Q: The target is a carrier domain-containing protein from Actinomycetes.

Target sequence: MMSAQSPEAIIQAHWCDVLGVEEALPEDGFFELGGHSLLAIELLERIESELGIEIPADVLFVEGTLSAVLNAAGKAMAQ

Starting minibinder: PSEEEIIREMGEIIEEKGEEAIDEGESLEDAIQAVYRAFRELLKEVEEENKLLLAIIFDDIIESVIEEFREKEEQQ

Predicted starting complex, target first:
Amino acid sequence: MMSAQSPEAIIQAHWCDVLGVEEALPEDGFFELGGHSLLAIELLERIESELGIEIPADVLFVEGTLSAVLNAAGKAMAQ
Amino acid sequence: PSEEEIIREMGEIIEEKGEEAIDEGESLEDAIQAVYRAFRELLKEVEEENKLLLAIIFDDIIESVIEEFREKEEQQ
Repeated sequence: MMSAQSPEAIIQAHWCDVLGVEEALPEDGFFELGGHSLLAIELLERIESELGIEIPADVLFVEGTLSAVLNAAGKAMAQ
Repeated sequence: PSEEEIIREMGEIIEEKGEEAIDEGESLEDAIQAVYRAFRELLKEVEEENKLLLAIIFDDIIESVIEEFREKEEQQ
């Protein structure tokens, strides 16, 4: 049966999977946890494909936190 | 040319996109997006085992773009 996951849960799962961590905290930095731009592409592509949205690249490359990604995804989905 | 030389030439193309955005007075957000798009397009042409090399070059370019915008803000 279809699972009704929230967008936040979907993003957190991809974040953890891409970075190889078990937990995702809002203040966690993608690059501080060992991310790099190739993994950043993977994360953004997974989110965009599953949720049907586009997250601006500066969200990850400039701000870089999980909370920034979650906020940008919420904005994109409201449009 | 070797694969590494080709990848470094790709890095120059990506860097030029950032420089063009800065010269045209675009925002940091738009400059980052331009560099990122160029990176994604060129990455499609890179062998899997060499993609990380281009990614490292791209990371340096991103830091340079961010630093350049910081310097402009400090001078204003």

A: All structures and outcomes here come from computed models, with nothing measured.

Q: The binder's Glu29 lies against the target's Asp58, close to a like charge. What does E29Q do?

A: It is predicted to be harmless, but no better, so it is not kept. Gln29 touches the target's Pro56 and Asp58, while binder Ala55 loses its backbone hydrogen bond to target Ser37. Any relief from repulsion may be offset by such losses.

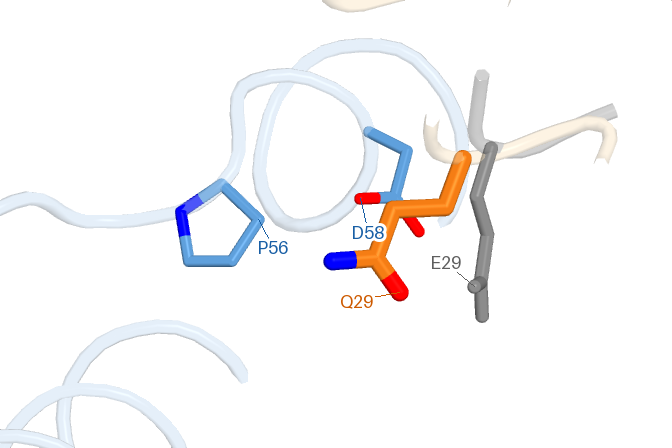
E29Q beside target Pro56 and Asp58, with the old side chain gray, the new one orange and target residues blue. Here and below, any dashes link polar atoms that lie close in one sampled model; the description keeps to bonds found in a majority of the models.

Q: What about R40K? Binder Arg40 rests on the target's Ile41 and forms a salt bridge with its Glu45.

A: This is a predicted gain, and it becomes the working design. Lys40 stays on Ile41 without a steady salt bridge, and binder Ile32 picks up target Phe61. The slimmer side chain may let the helix settle better.

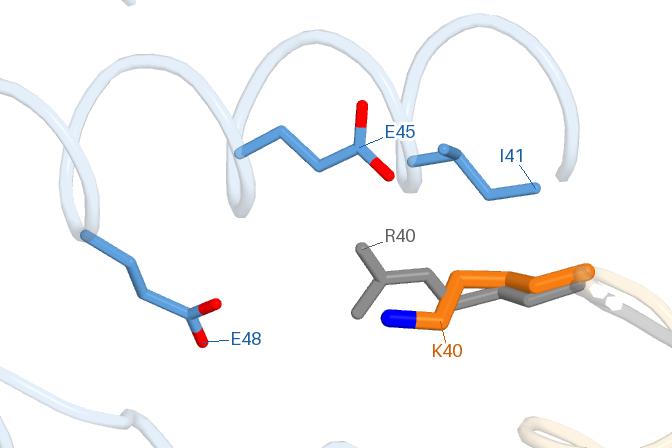
R40K with target Ile41, Glu45 and Glu48.

Q: Next is L28F+E29D+F39A+F58W. Binder Leu28 grazes target Val62, Glu29 meets Asp58, Phe39 covers Ser37 and Ile41, and Phe58 lies on Ser37 and Phe61.

A: The set is expected to hurt badly and is dropped. No reliable placement emerges, so there are no new contacts to read. Removing one ring while enlarging other side chains could spoil the fit, but no single edit can be blamed.

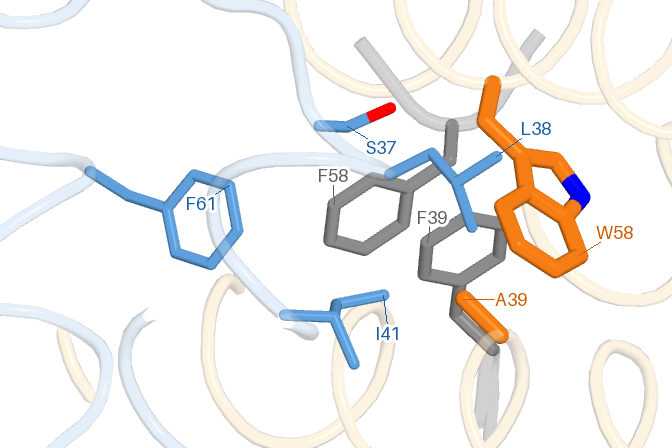
F58W and F39A near target Ser37, Leu38, Ile41 and Phe61.

Q: And I32E+A55E? Binder Ile32 touches target Ala57, Asp58 and Phe61. Binder Ala55 sits against target Leu38, with a backbone hydrogen bond to Ser37.

A: A large loss is predicted, with no dependable bound arrangement. Both edits put negative charge into nonpolar packing, where shedding water is probably costly, and Glu32 would also face the target's acidic Asp58.

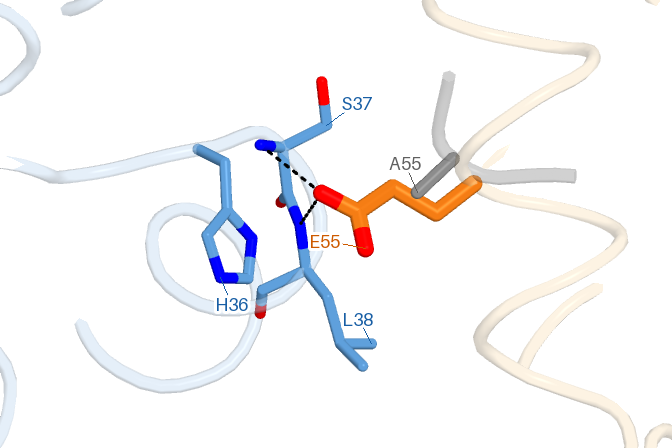
A55E with target His36, Ser37 and Leu38.

Q: How does R37Q+F58Y fare? The binder's Arg37 only brushes target Glu54, and its Phe58 contacts target Ser37 and Phe61.

A: The pair is predicted to be harmless, without improving anything, and the working design stands. Gln37 has no lasting target contact, while Tyr58 keeps the old ring's partners. There seems to be room for a hydroxyl.

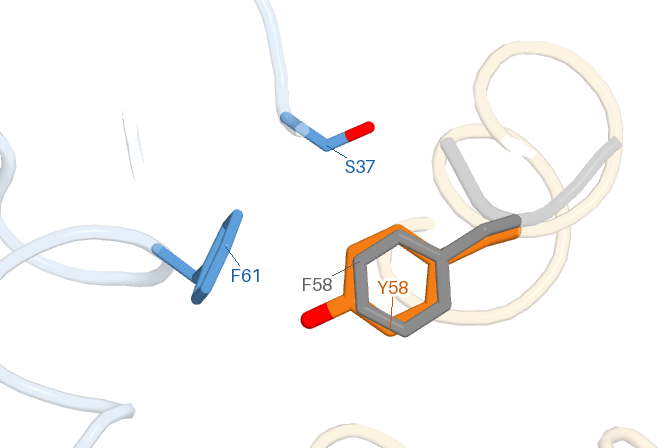
F58Y beside target Ser37 and Phe61.

Q: Consider E29D+K51A+L52F+F58W. In this model binder Lys51 and Leu52 both touch target Leu38, while Glu29 faces target Asp58 and Phe58 meets Ser37 and Phe61.

A: This is predicted to be very harmful and is set aside. Asp29 retains the like charge, Ala51 hardly reaches Leu38, and Phe52 makes no stable contact. Trp58 keeps its partners, but binder Ile32 and Tyr36 lose target Phe61. The larger ring may crowd them out, though lost packing around Leu38 could matter too.

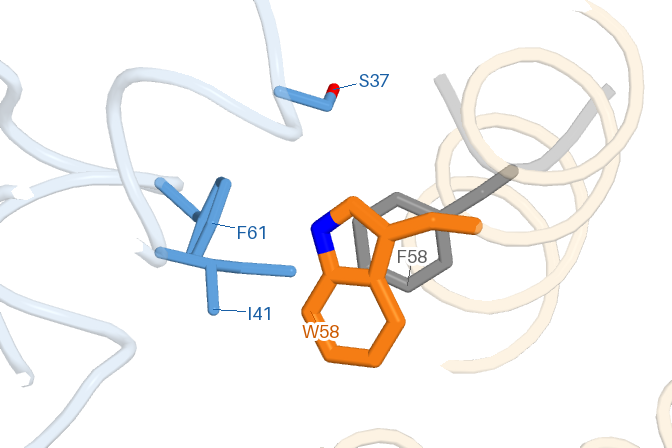
F58W with target Ser37, Ile41 and Phe61.

Q: What happens with F39Q alone, replacing the binder ring that lies on target Ser37 and Ile41?

A: It is expected to hurt, so Phe39 stays. Gln39 touches only Ile41, and a new hydrogen bond from binder Asp59 to the target's Ser37 backbone does not compensate. A broad nonpolar ring probably covers this patch better than a flexible amide.

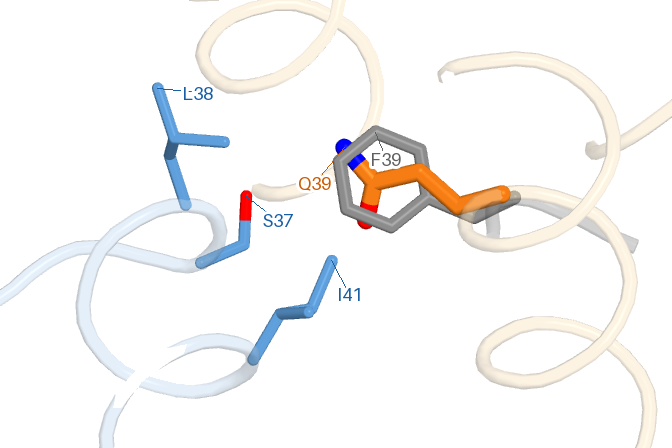
F39Q near target Ser37, Leu38 and Ile41.

Q: Then Q33N+R70Y. Binder Gln33 hydrogen-bonds to the backbone of target Ala57, and binder Arg70 has no regular partner on the target.

A: The pair is predicted to be helpful and joins the working design. Asn33 keeps that bond and adds one to target Asp58, although binder Ile32 loses Ala57. Tyr70 remains out of steady contact. The shorter amide is the likelier cause, but the edits are not tested separately.

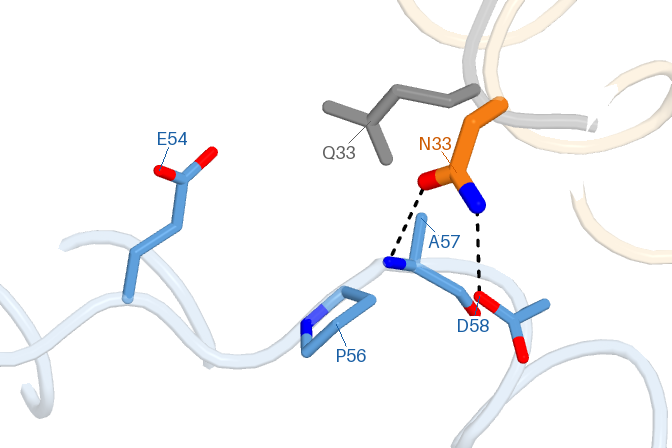
Q33N with target Glu54, Pro56, Ala57 and Asp58.

Q: What of Y36K+L52V? The binder's Tyr36 spans target Ile41, Ala57 and Phe61, and its Leu52 now touches target His36.

A: The prediction is a heavy loss, and neither edit is retained. Lys36 reaches Ile41 and Ala57 but misses Phe61, while Val52 only skims target Leu38. Binder Asn33 also loses its bond to Asp58. A charged chain is probably a poor substitute for a ring among these nonpolar residues.

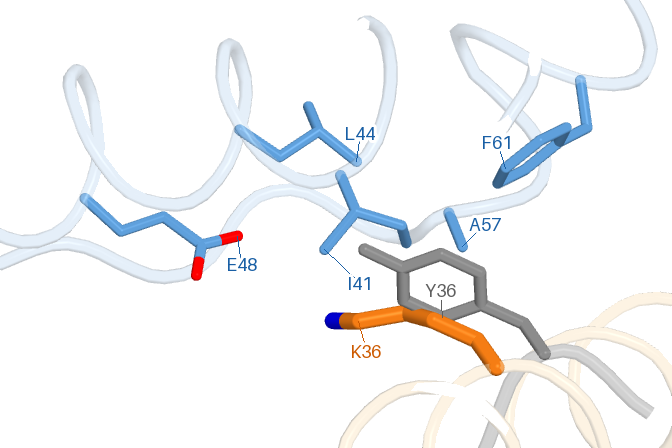
Y36K among target Ile41, Leu44, Glu48, Ala57 and Phe61.

Q: E16R reverses a charge in the binder's first helix, where Glu16 has no steady target contact. Does it matter?

A: The edit is predicted to be harmless and brings no advantage, so Glu16 remains. Arg16 also stays clear of the target, which likely explains the indifference.

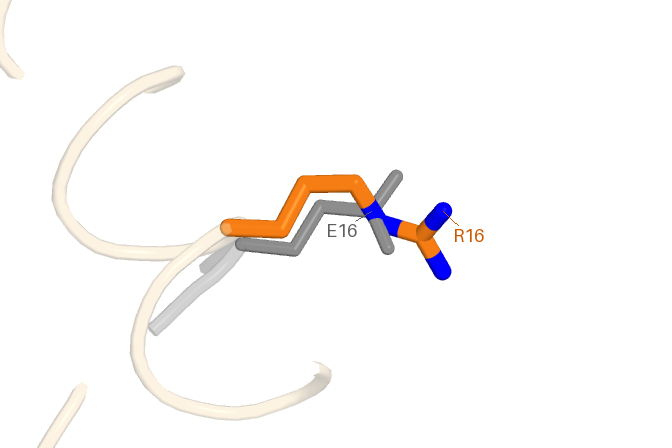
E16R, with no target residue near enough to be drawn.

Q: Now I32L+L43R+D59N+I62A. Binder Ile32 touches target Asp58, Leu43 meets Leu38, Asp59 hydrogen-bonds to Ser37, and Ile62 rests on Phe61.

A: These are expected to hurt severely and are discarded. The binder finds no convincing position. A charge beside Leu38 and less cover for Phe61 are plausible causes, but the individual effects cannot be separated.

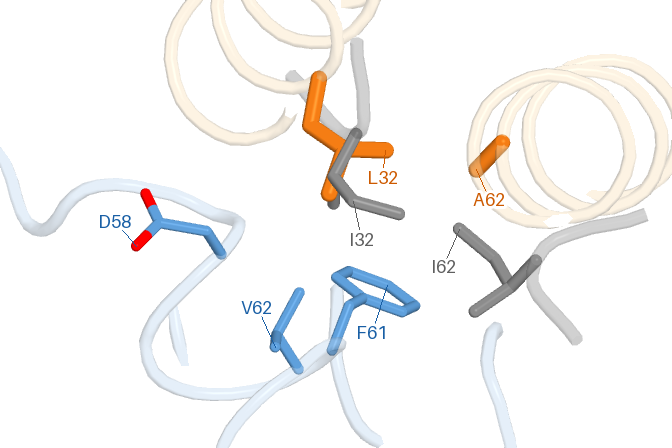
I32L and I62A near target Asp58, Phe61 and Val62.

Q: How about L43F+L52K+F58W+I62M? Binder Leu43 contacts target Leu38, Leu52 contacts His36, Phe58 lies on Ser37 and Phe61, and Ile62 also meets Phe61.

A: Together they give a large predicted loss. Phe43 adds target Ile41, and Trp58 trades Ser37 for Ile41, but Lys52 falls out of contact and Met62 scarcely meets Phe61. Binder Tyr36 loses Phe61 again, as with the earlier Trp58 model, suggesting crowding, although that edit never appears alone.

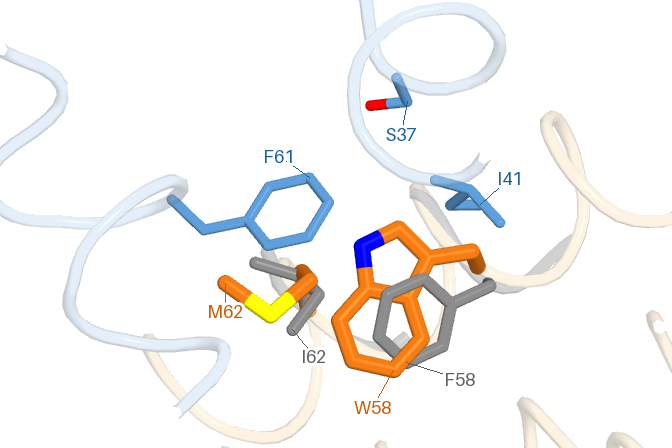
F58W and I62M with target Ser37, Ile41 and Phe61, the old binder laid onto the new pose.

Q: What does N33W+K51I do? Binder Asn33 hydrogen-bonds to target Asp58 and the Ala57 backbone, and binder Lys51 leans on target Leu38.

A: It is predicted to be strongly harmful, leaving the working design unchanged. Trp33 touches Ala57 without either hydrogen bond, and Ile51 no longer holds Leu38. The binder shifts, taking its Tyr36 off target Ala57 and Phe61. A bulky ring may not fit where the small amide does.

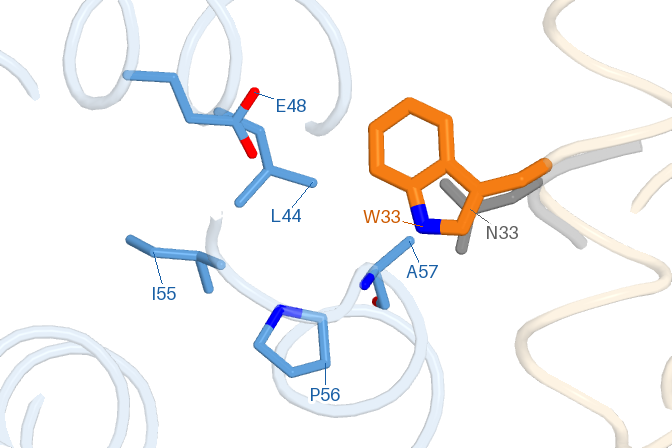
N33W near target Leu44, Glu48, Ile55, Pro56 and Ala57, the old binder laid onto the new pose.

Q: And L28A+I32K, where binder Leu28 touches target Val62 and binder Ile32 touches target Asp58?

A: A steep loss is predicted, with no trustworthy pose, so both edits are dropped. Lysine might seem a good partner for Asp58, but designs with either charge at position 32 fare badly. That suggests a need for nonpolar packing, though shortening Leu28 may contribute here.

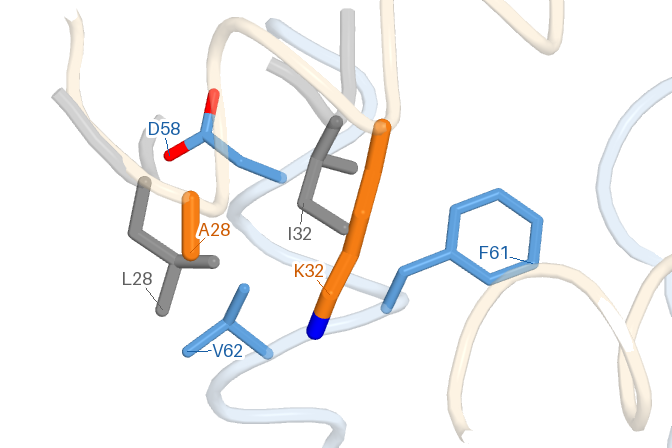
I32K and L28A near target Asp58, Phe61 and Val62, the variant laid onto the earlier design's pose.

Q: Take E9M+E29A+Y36F+L52M. Binder Glu9 has no steady target contact, Glu29 faces target Asp58, Tyr36 covers Ile41, Ala57 and Phe61, and Leu52 meets His36.

A: This combination is expected to help and becomes the working design. Phe36 keeps the tyrosine's partners and adds target Leu44. Ala29 touches Asp58 without repulsion, Met52 keeps His36, and Met9 stays off the interface. An intermittent salt bridge from binder Lys40 to target Glu45 is absent. Dropping the hydroxyl may suit the nonpolar patch, but no edit earns sole credit, and removing the charge with E29Q made little difference.

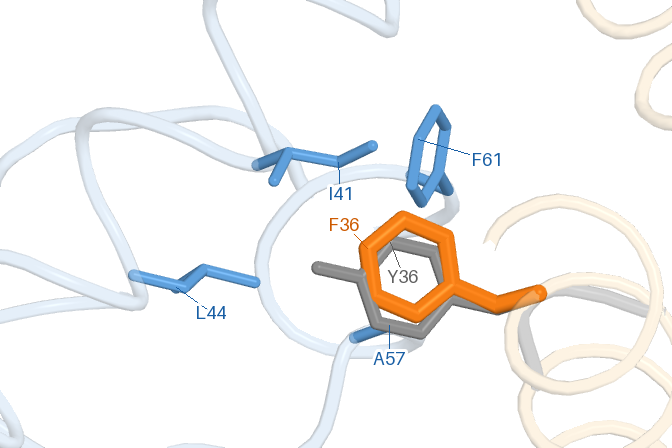
Y36F with target Ile41, Leu44, Ala57 and Phe61.

Q: What about L28Q+A29E+K51Q+D59S? Binder Leu28 contacts target Val62, Ala29 contacts Asp58, Lys51 rests on Leu38, and Asp59 hydrogen-bonds to Ser37.

A: The set is predicted to be harmful and is not adopted. Gln28, Gln51 and Ser59 make only glancing contact with those partners, the Asp59 hydrogen bond is gone, and Glu29 restores the like charge. Several small setbacks probably add up.

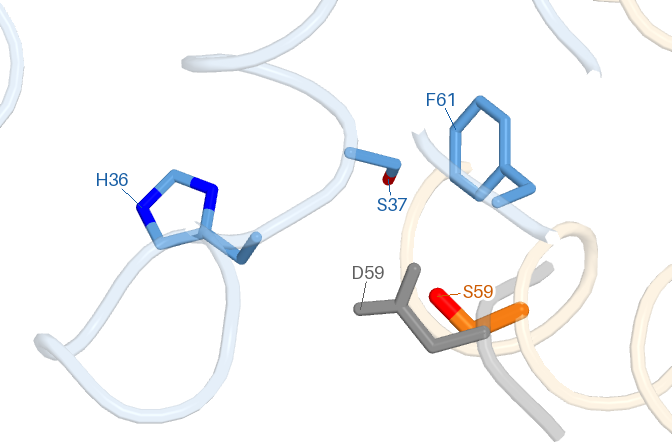
D59S near target His36, Ser37 and Phe61.

Q: Which design is best overall?

A: The one carrying E9M+E29A+Q33N+Y36F+R40K+L52M+R70Y. It is predicted to bind far better than the start, with a confidently modelled interface.

Final sequence: PSEEEIIRMMGEIIEEKGEEAIDEGESLADAINAVFRAFKELLKEVEEENKMLLAIIFDDIIESVIEEFYEKEEQQ

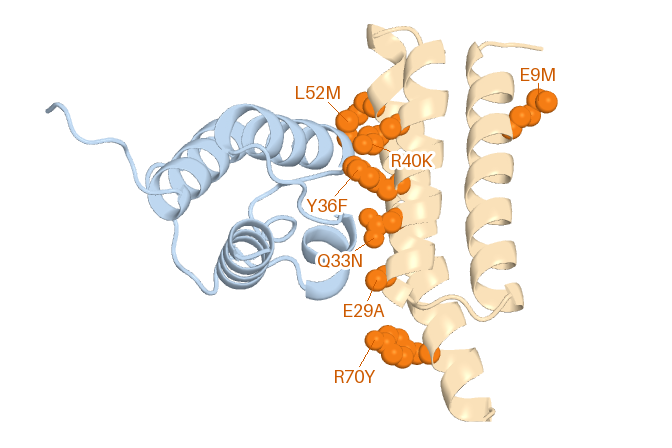
The final complex, with the target pale blue, the binder pale orange and side chains that differ from the start as orange spheres.

Q: What does this target want from a binder?

A: The predictions favor nonpolar coverage from the binder's second and third helices. Binder Phe36 spans target Ile41, Leu44, Ala57 and Phe61, and Phe39 covers Ser37 and Ile41. Phenylalanine or tyrosine at binder position 58, with Ile32 and Ile62, surrounds target Phe61. Binder Leu43, Lys51 and the small Ala55 enclose target Leu38, while Leu28 meets Val62 and Met52 meets His36.

Polar contacts appear best kept compact: binder Asn33 to target Asp58 and the Ala57 backbone, and binder Asp59 and the Ala55 backbone to target Ser37. Lysine is favored over arginine at binder position 40, and the best design has an uncharged residue at 29, opposite target Asp58.

The models argue against glutamine at binder position 39. With less certainty, since those edits come in groups, they also disfavor charges at 32, 36, 43 and 55, tryptophan at 33 or 58, and side chains at 28, 51, 52 or 62 that give up their packing.